# Editing an antibody Fv against a bacterial UPF0033 domain-containing protein

Target sequence: MTQGPKVVNPDKHIDCIGLFCPMPIVKTREAMREMVLGQVLEMLSDDPGSDPDMRVWAERSGNELLEVSRARAIYRFLVRKTR

Starting antibody: VH: EVQLVESGGGLVQPGGSLRLSCAASGFDFSVSWMNWVRQAPGKGLEWVGEILDRAGSYTTHYAESVKGRFTISRDDSKNSLYLQMNSLKTEDTAVYYCARELVITITPDGQTEQKAPWGQGTTVTVSS VL: DIVMTQTPLSLSVTPGQPASISCKSSQSLLGGSGINGLNWVLQKPGQSPQRLIYEASNRFSGVPDRFSGSGSGTDFTLKISRVEAEDVGVYYCMQDLRHTTFGQGTKLEIK

Predicted complex (target, then binder):
């Protein structure tokens, strides 16, 4: 068993619960514009499509997906801004 | 090695105050949502309240039975959770547990992890 | 508040026989992604609670496979296929979808 979320203290939190594809990705991009390189975003989503979508988006955008987890039956994404 | 250790329990008179602490180790406390849960002698488990992480603005919520009298706080630099209990009543007599909110971490290869510890508890007795 | 109702509140079982505990919630626990925020917890005599089942049907690490959870929405069941002496204690269902709420508990005894 490995650990839950890493020792990363998220700098910004966005709540995408109740939103459907592509809105969680859209909100993530909007939040990232306000962030400085190296900062970490926490995003919550109850859309199951968010898991694959965030993985693809992070890869193509060059931002680092630090962790995907579930809490309270809700998906939780930690993403470091690297571009 | 994941651990939560409560302390600060004791005997107090009705109307008094007491502060409980919960020391965390072996997991990332700074991104953990934390709960206090209590159990009166011979009774079931009762949720007391929660506190979110920094990204959730340290938002707190409380059970109606303690609202206005209890305050949850945390210090991420010390990996510590606190419960300030004021205006104590005899019905607050219980073992108090801290507990980490369940987090299921999904690795890139699809494996899952669960770290959701409970502490061993600290006893608060409110008696005249 | 989401109210959790367990039945039965007490259960006396001969070793080796099955046991079944029901938990009903006042609101659906089915969250996003089709995942239920329903957990089962065991408190053995003199011990702190320990987690058994998460998301209605997934066993925590180290939990024997004789424990199984099922159900969705508002109706959930914990089953023990063959009760052993070490299984005595109080079983709670617990929702964590909106804050945290516990059922009343089901005391399991060996007869």
């Amino acid at each position: 068993m490995t650990q839950g979320p890493k020792v990363v203290n998220p700098d910004k939190h966005i709540d995408c619960i109740g939103l459907f594809c592509p809105m969680p990705i859209v909100k993530t991009r909007e939040a990232m514009r306000e962030m400085v390189l190296g900062q970490v975003l926490e995003m919550l989503s109850d859309d199951p499509g968010s898991d694959p979508d965030m993985r693809v988006w992070a890869e193509r955008s060059g931002n680092e997906l630090l962790e995907v987890s579930r809490a309270r039956a809700i998906y939780r994404f930690l993403v470091r801004k690297t571009r | 090695e994941v651990q939560l250790v409560e302390s600060g329990g004791g005997l107090v008179q009705p109307g008094g105050s007491l502060r409980l602490s919960c020391a965390a180790s072996g997991f990332d406390f700074s991104v953990s949502w934390m709960n206090w849960v209590r159990q009166a002698p011979g009774k079931g488990l009762e949720w007391v309240g929660e506190i979110l992480d920094r990204a959730g603005s340290y938002t707190t919520h409380y059970a109606e039975s303690v609202k206005g009298r209890f305050t949850i706080s945390r210090d991420d630099s010390k990996n510590s959770l606190y419960l300030q209990m004021n205006s104590l009543k005899t019905e607050d007599t219980a073992v108090y547990y801290c507990a980490r909110e369940l987090v299921i971490t999904i690795t890139p290869d699809g494996q899952t992890e669960q770290k959701a510890p409970w502490g061993q508890g600290t006893t608060v007795t409110v008696s005249s | 508040d989401i109210v959790m109702t367990q039945t039965p509140l007490s259960l006396s079982v001969t070793p080796g026989q099955p046991a079944s505990i029901s938990c009903k919630s006042s609101q659906s626990l089915l969250g996003g992604s089709g995942i239920n925020g329903l957990n089962w917890v065991l408190q053995k005599p003199g011990q702190s609670p320990q987690r058994l089942i998460y998301e209605a049907s997934n066993r925590f690490s180290g939990v024997p496979d004789r424990f199984s959870g099922s159900g969705s929405g508002t109706d959930f069941t914990l089953k023990i296929s063959r009760v052993e002496a070490e299984d005595v204690g109080v079983y709670y269902c617990m929702q964590d979808l909106r804050h945290t709420t516990f059922g009343q508990g089901t005391k399991l005894e060996i007869k």

The site centers on the target's strand from Glu67 to Ala71 and the turn at Arg72. Initially, CDR-H3 pairs with that strand through backbone hydrogen bonds, while acidic antibody residues form salt bridges with Arg70, Arg72 and Arg76.

The prefixes H: and L: mark heavy- and light-chain residues, numbered sequentially along each chain; unprefixed residues are the target's. All structures and outcomes here are computed, not measured.

## Trial 1: H:Val103Trp, H:Thr105Leu, H:Ile106Trp, H:Gln114Glu

Problem: What does a bulkier CDR-H3 do?

Solution: Predicted affinity holds level, so the starting design stays. H:Trp103 lies against Ser69 through Ala71 and Arg76, which valine only grazes, and H:Trp106 shifts its packing from Val68 to Arg70. H:Glu114 pairs with Arg76 but approaches the like-charged Glu67. The pose moves, and gains and costs may cancel.

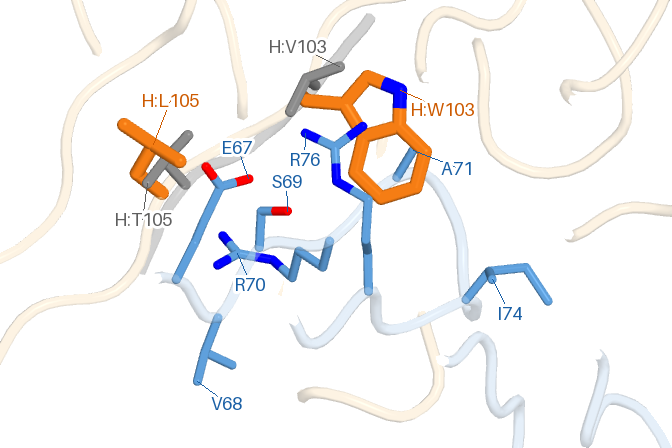
H:Val103Trp and H:Thr105Leu near Glu67, Ser69 and Arg76, with old side chains gray, new ones orange and target residues blue. These views use one predicted model apiece and draw its polar contacts as dashes; the text follows the consensus of the predictions, so the two can differ.

## Trial 2: H:Asp28Leu, H:Ala55His, L:Gly32Lys

Problem: How do these edits across three loops fare?

Solution: Predicted binding is about the same, and none is kept. In a shifted pose, L:Lys32 gains a salt bridge to Asp46, while H:Leu28 loses the hydrogen bond to Val8's backbone. H:His55 trades Pro10 and Glu42 for Leu44.

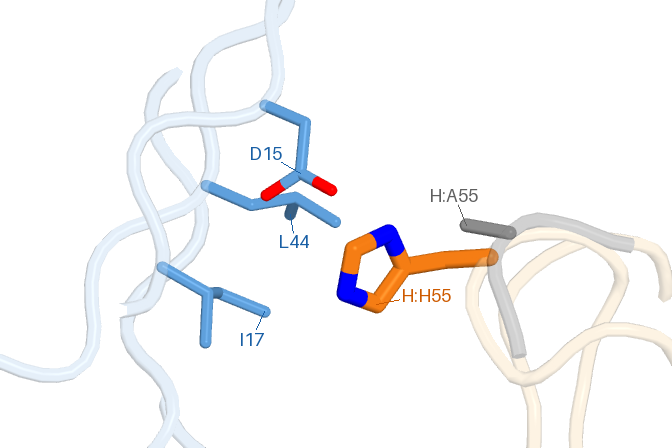
H:Ala55His near Ile17 and Leu44, with the old binder overlaid on the new pose.

## Trial 3: H:Thr105Ile

Problem: What follows when this CDR-H3 side chain becomes nonpolar?

Solution: Predicted affinity rises sharply, and the edit is carried forward. The residue still rests against Glu67, but neighboring H:Ile106 gains a backbone hydrogen bond to Arg55 and contact with Ser69 and Tyr75. Isoleucine keeps threonine's strand-friendly branching and adds hydrophobic surface, which may seat the loop more snugly.

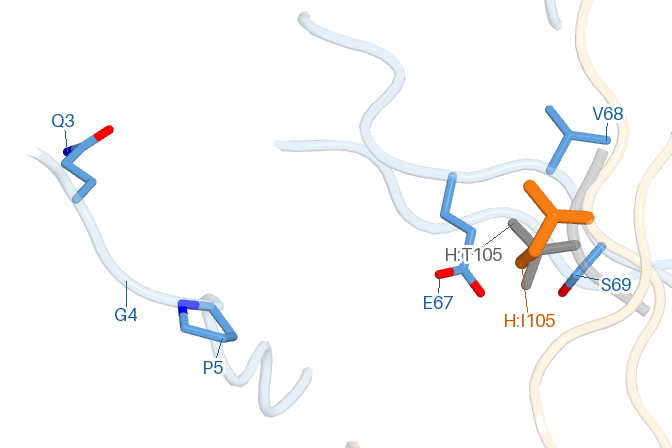
H:Thr105Ile beside Glu67, Val68 and Ser69.

## Trial 4: H:Ser30Thr, H:Arg54Thr, H:Ala55His

Problem: How do these CDR-H1 and CDR-H2 edits compare with the best design so far?

Solution: The variant is predicted to bind far worse and is dropped. Neither threonine holds the target, removing H:Ser30's hydrogen bond to Asn9 and H:Arg54's contacts with Pro10 and His13. H:His55 lacks alanine's contact with Glu42. Together, these losses probably loosen this flank.

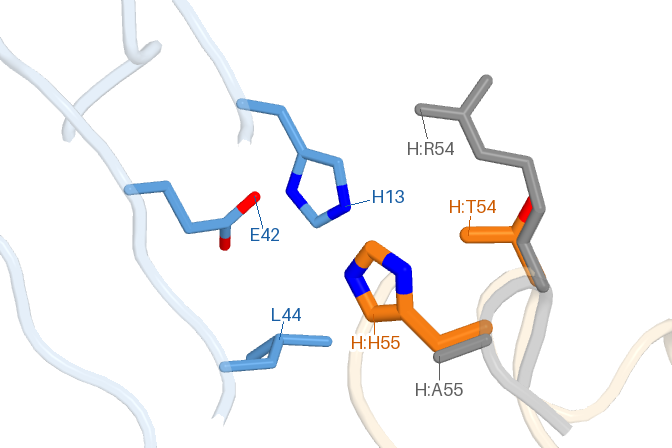
H:Ala55His and H:Arg54Thr near His13, Glu42 and Leu44, with the old binder overlaid on the new pose.

## Trial 5: H:Asp28Glu, H:Asn35His, H:Ile106Pro

Problem: What does a CDR-H3 proline do alongside two CDR-H1 edits?

Solution: The modelled interface deteriorates greatly, so nothing is kept. Proline has no amide hydrogen to donate, and H:Pro106 loses the backbone bonds to Val68 and Arg55, plus packing against Arg70 and Tyr75. Broken strand pairing is a likely cause, though H:Glu28 also gives up the Val8 bond.

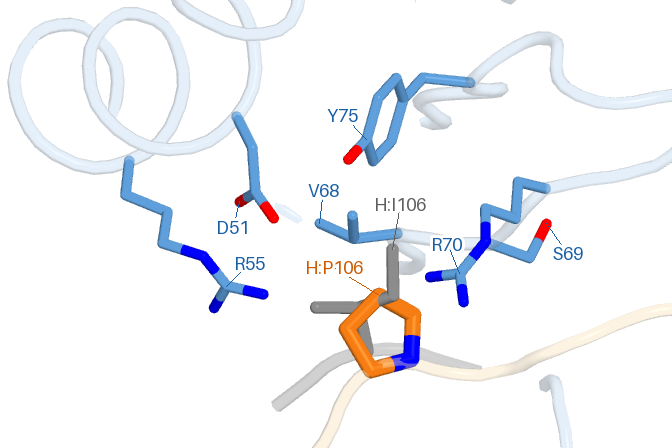
H:Ile106Pro among Arg55, Val68 and Tyr75.

## Trial 6: H:Ile104Glu

Problem: How does an acid fare at this CDR-H3 position?

Solution: Predicted affinity falls steeply, and isoleucine stays. The backbone bond to Arg70 survives, but a salt bridge replaces the packing against it, and H:Ile106 loses Tyr75. The ion pair apparently cannot repay the lost nonpolar contact and the cost of stripping water from a charge.

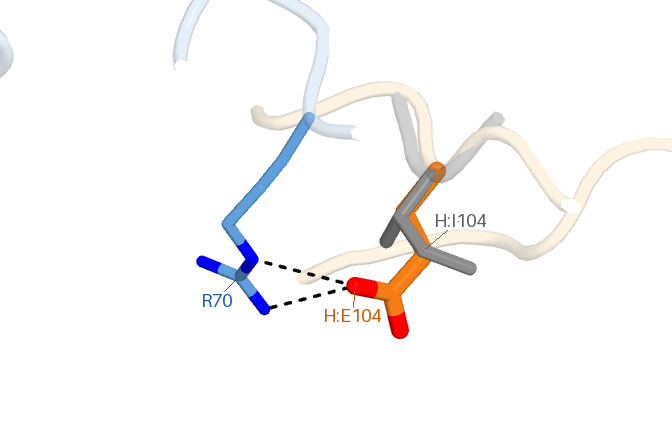
H:Ile104Glu beside Arg70.

## Trial 7: H:Thr107Gln, H:Pro108Trp, L:Ser33Arg

Problem: What comes of larger residues in CDR-H3 and CDR-L1?

Solution: The variant is much less likely to bind, by the model, and is set aside. L:Arg33 adds contact with Pro48, but H:Gln107 and H:Trp108 no longer brush Arg55, and H:Ile106 loses its bond to that residue. Replacing proline may unsettle the loop's shape.

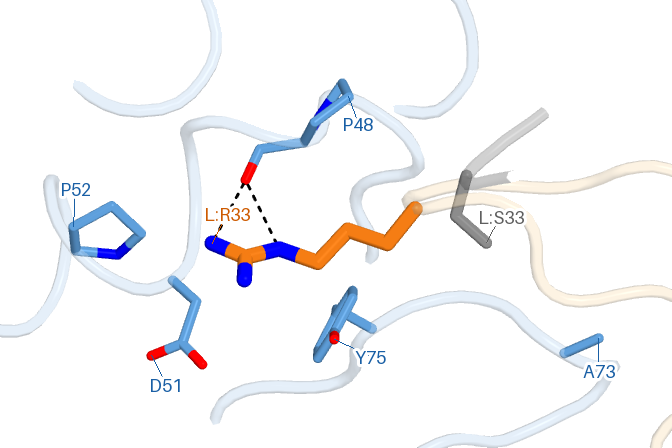
L:Ser33Arg near Pro48 and Tyr75.

## Trial 8: H:Val31Thr, H:Gly56Asn, L:Ser33Asn

Problem: What is the effect of three modest polar replacements?

Solution: The design is predicted to bind better, and all three are carried forward. L:Asn33 keeps serine's packing against Tyr75, adds a hydrogen bond to it and reaches Pro48. H:Trp33 gains Ala71 and Ile74. These additions may outweigh H:Thr31's withdrawal from Pro10 and Arg76, though no edit is tested alone.

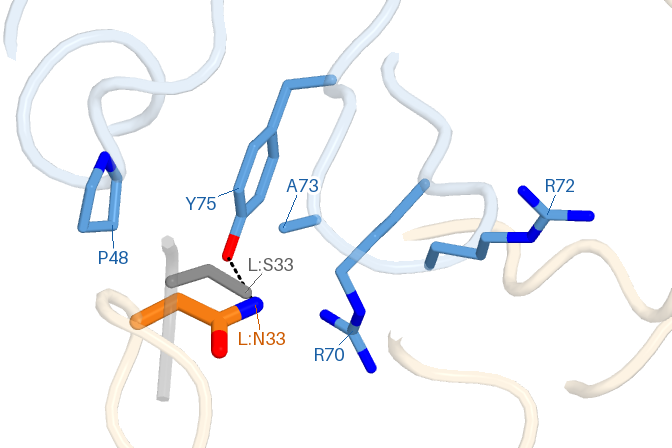
L:Ser33Asn near Pro48 and Tyr75.

## Trial 9: H:Ala55Ser, H:Ile106Gln, H:Pro108Tyr, H:Gln111Trp

Problem: How does this polar and aromatic mix in CDR-H2 and CDR-H3 perform?

Solution: It is far inferior by the score and is discarded. H:Gln106 still bonds to Arg55 and Val68 but cedes Arg70 and Tyr75 to H:Trp111. H:Tyr108 loses proline's contact with Arg55, the pose shifts, and H:Trp33 leaves Ala71 and Ile74. The new contacts seemingly cannot replace the original fit.

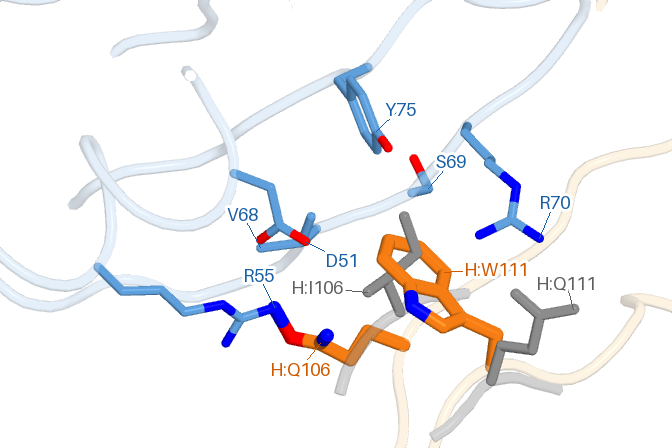
H:Ile106Gln and H:Gln111Trp around Val68, Arg70 and Tyr75.

## Trial 10: H:Ile106Leu, L:Gly32Tyr, L:Gly37Tyr, L:His99Glu

Problem: What happens when two CDR-L1 glycines become tyrosines, with an edit in each CDR3?

Solution: The modelled interface improves, making this the best design so far. L:Tyr32 settles against Pro48, and L:Tyr37 lies against Arg72 and hydrogen-bonds to its backbone. The rings plausibly fill space the glycines leave empty, although their contribution is not isolated. H:Leu106 keeps both backbone bonds while releasing Arg70, and L:Glu99 remains peripheral.

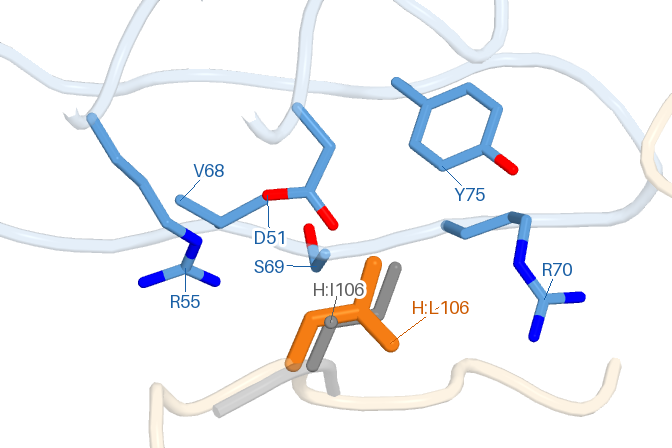
H:Ile106Leu among Arg55, Val68 and Tyr75.

## Trial 11: H:Val103Ile, H:Ile105Leu, L:Asp96Ser, L:Leu97Ser

Problem: What do conservative CDR-H3 swaps and two CDR-L3 serines bring?

Solution: Predicted affinity hardly moves, and none is adopted. H:Leu105 sits more firmly against Glu67, and L:Ser96's backbone bonds to Arg72, which L:Ser97 no longer reaches. These positions appear to have some latitude.

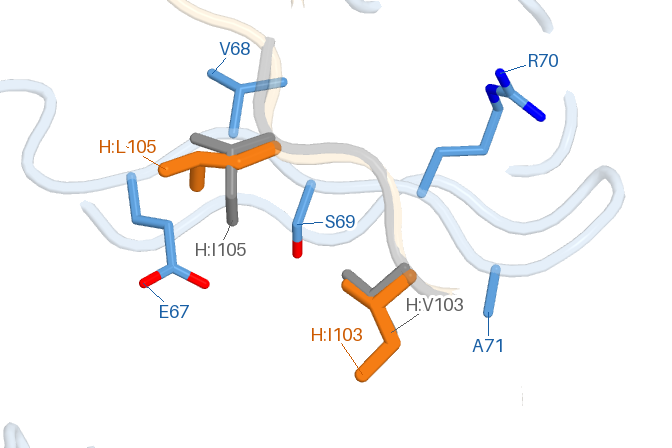
H:Ile105Leu and H:Val103Ile along Glu67 to Ala71.

## Trial 12: H:Asn56Met

Problem: How does a longer, nonpolar side chain fare in CDR-H2?

Solution: The design is about equal by the score, so asparagine stays. Methionine packs against Ile17 and Leu44, which asparagine only skims. Covering this hydrophobic patch seems to add little.

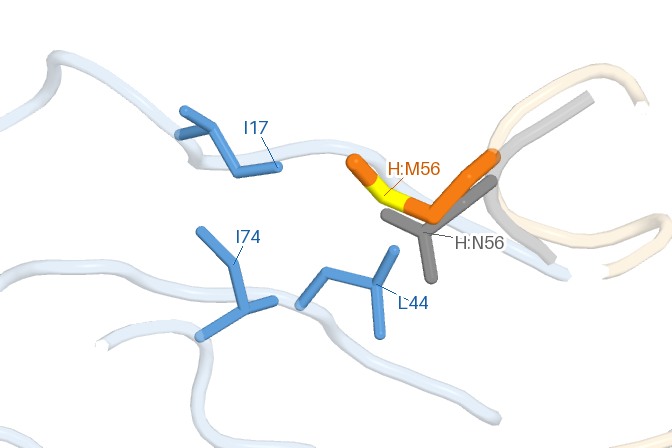
H:Asn56Met near Ile17, Leu44 and Ile74.

## Trial 13: H:Thr31Ser, H:Leu106Phe, L:Asp96Glu

Problem: What does a CDR-H3 phenylalanine do with two conservative edits elsewhere?

Solution: Predicted affinity falls, and the edits are dropped. H:Phe106 keeps Val68 and gains Ser69 but loses Arg55 and Tyr75. H:Ile104's packing against Arg70 and L:Asn33's bond to Tyr75 also disappear. The other edited residues remain marginal, so the ring may be disturbing its neighbors.

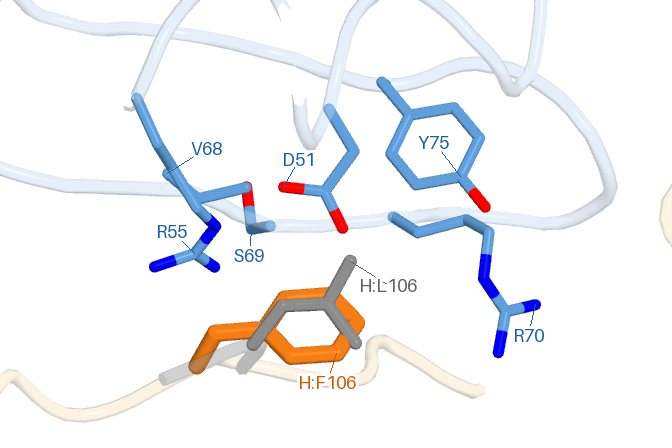
H:Leu106Phe among Arg55, Val68, Ser69 and Tyr75.

## Trial 14: H:Val103Ile, H:Ile105Leu, H:Leu106Tyr

Problem: What about tyrosine there, with two nearby aliphatic swaps?

Solution: Predicted binding is essentially unchanged, and the best design so far stands. H:Leu105 again meets Glu67. H:Tyr106 loses the Arg55 bond but retains Val68 and Tyr75, adds Ser69 and hydrogen-bonds to Arg70, which may compensate.

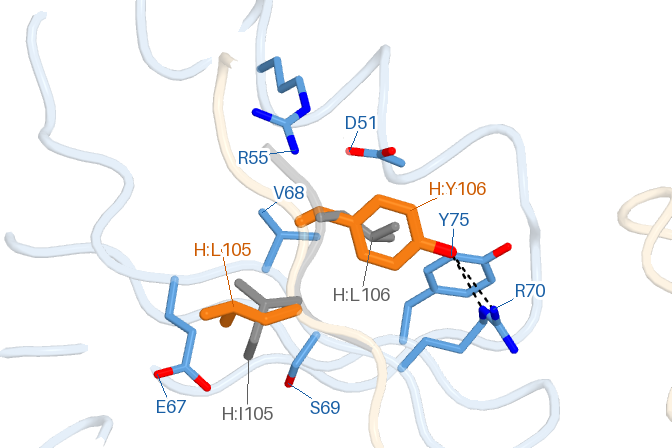
H:Leu106Tyr and H:Ile105Leu near Glu67, Arg70 and Tyr75.

## Trial 15: H:Asp28Asn, H:Gln111Tyr, L:Thr100Leu

Problem: How do these edits in CDR-H1, CDR-H3 and CDR-L3 compare?

Solution: The variant is about as likely to bind, by the model, and is not kept. H:Asn28 touches Val7 as aspartate does, while H:Tyr111 and L:Leu100 make little or no contact. Arg70 loses L:Ile35 but gains a hydrogen bond from L:Tyr37, perhaps an even trade.

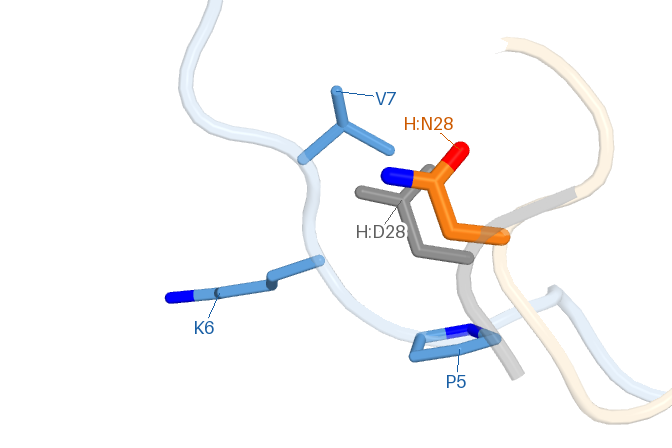
H:Asp28Asn beside Pro5, Lys6 and Val7.

## Trial 16: L:Arg98Lys

Problem: What follows from exchanging basic residues in CDR-L3?

Solution: Predicted affinity stays about level, and arginine remains. Both side chains only graze Arg72, so this charge-preserving swap probably has little to alter.

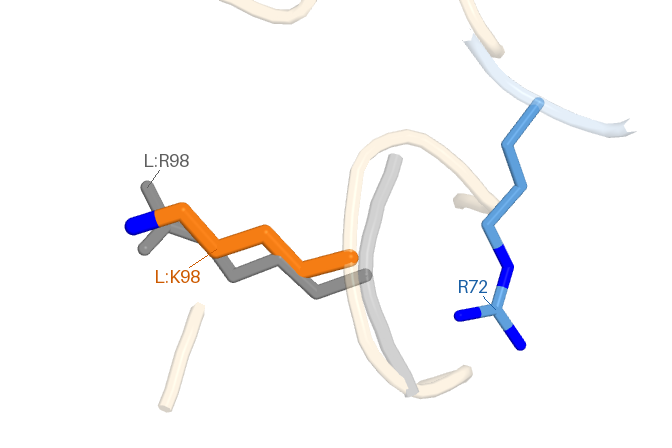
L:Arg98Lys near Arg72.

## Trial 17: H:Trp33Asp, H:Asn56Trp, H:Leu106Asp, L:Tyr37Glu

Problem: How do three new acids and a tryptophan fare?

Solution: The variant is predicted to bind far worse and is rejected. H:Asp33 loses all of tryptophan's packing against Ala71, Arg72 and Ile74. H:Asp106 forms a salt bridge with Arg55 but nears the like-charged Asp51 and leaves Tyr75. L:Glu37 bonds to Ala73's backbone instead of Arg72's, and H:Trp56 covers Ile17 and Leu44. Lost packing and repulsion probably dominate.

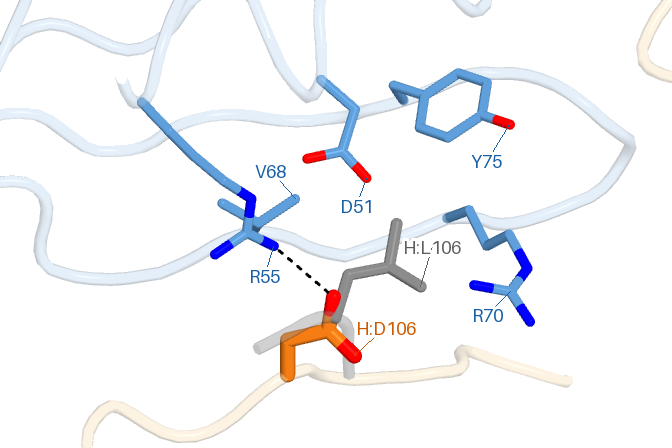
H:Leu106Asp near Asp51, Arg55 and Tyr75.

## The overall best design

The trial 10 design, which also carries the edits of trials 3 and 8, is predicted to bind far better than the start, with a confidently modelled interface.

Final antibody: VH: EVQLVESGGGLVQPGGSLRLSCAASGFDFSTSWMNWVRQAPGKGLEWVGEILDRANSYTTHYAESVKGRFTISRDDSKNSLYLQMNSLKTEDTAVYYCARELVIILTPDGQTEQKAPWGQGTTVTVSS VL: DIVMTQTPLSLSVTPGQPASISCKSSQSLLGYNGINYLNWVLQKPGQSPQRLIYEASNRFSGVPDRFSGSGSGTDFTLKISRVEAEDVGVYYCMQDLRETTFGQGTKLEIK

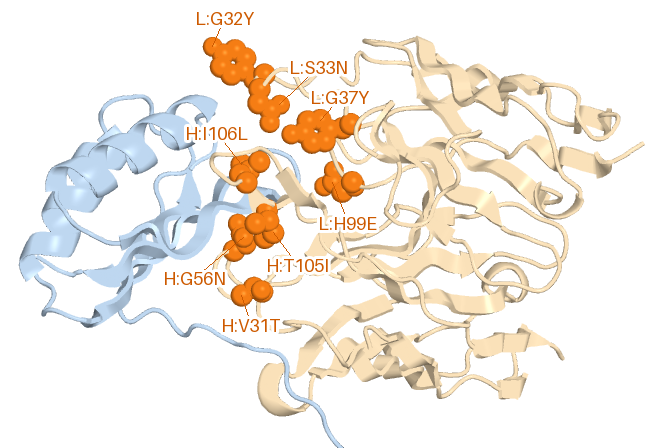
The final complex, with the target pale blue, the binder pale orange and side chains that differ from the start as orange spheres.

## What this target wants from a binder

The predictions favor a hydrophobic CDR-H3 strand, with H:Ile104 and H:Leu106 making backbone bonds to Arg70 and Val68, and H:Pro108 resting against Arg55. H:Ile105 supplies the only gain traced to a single edit, though leucine appears tolerated in its place.

Around the arginines, they favor charge pairing together with packing. H:Glu50 and H:Glu101 pair with Arg72 while the rings of H:Trp33 and L:Tyr37 lie against it, and L:Glu55 and L:Ile35 do similar jobs at Arg70. Pro48 and Tyr75 appear to suit aromatic L:Tyr32 and compact, polar L:Asn33.

The predictions disfavor trading H:Ile104's packing for a salt bridge. With less certainty, because the edits come in groups, they also disfavor replacing H:Trp33, H:Arg54 or H:Pro108, and putting proline, glutamine, aspartate or phenylalanine at H:106. Although the site is rich in arginine, adding acids at the expense of nonpolar contact is expected to weaken binding.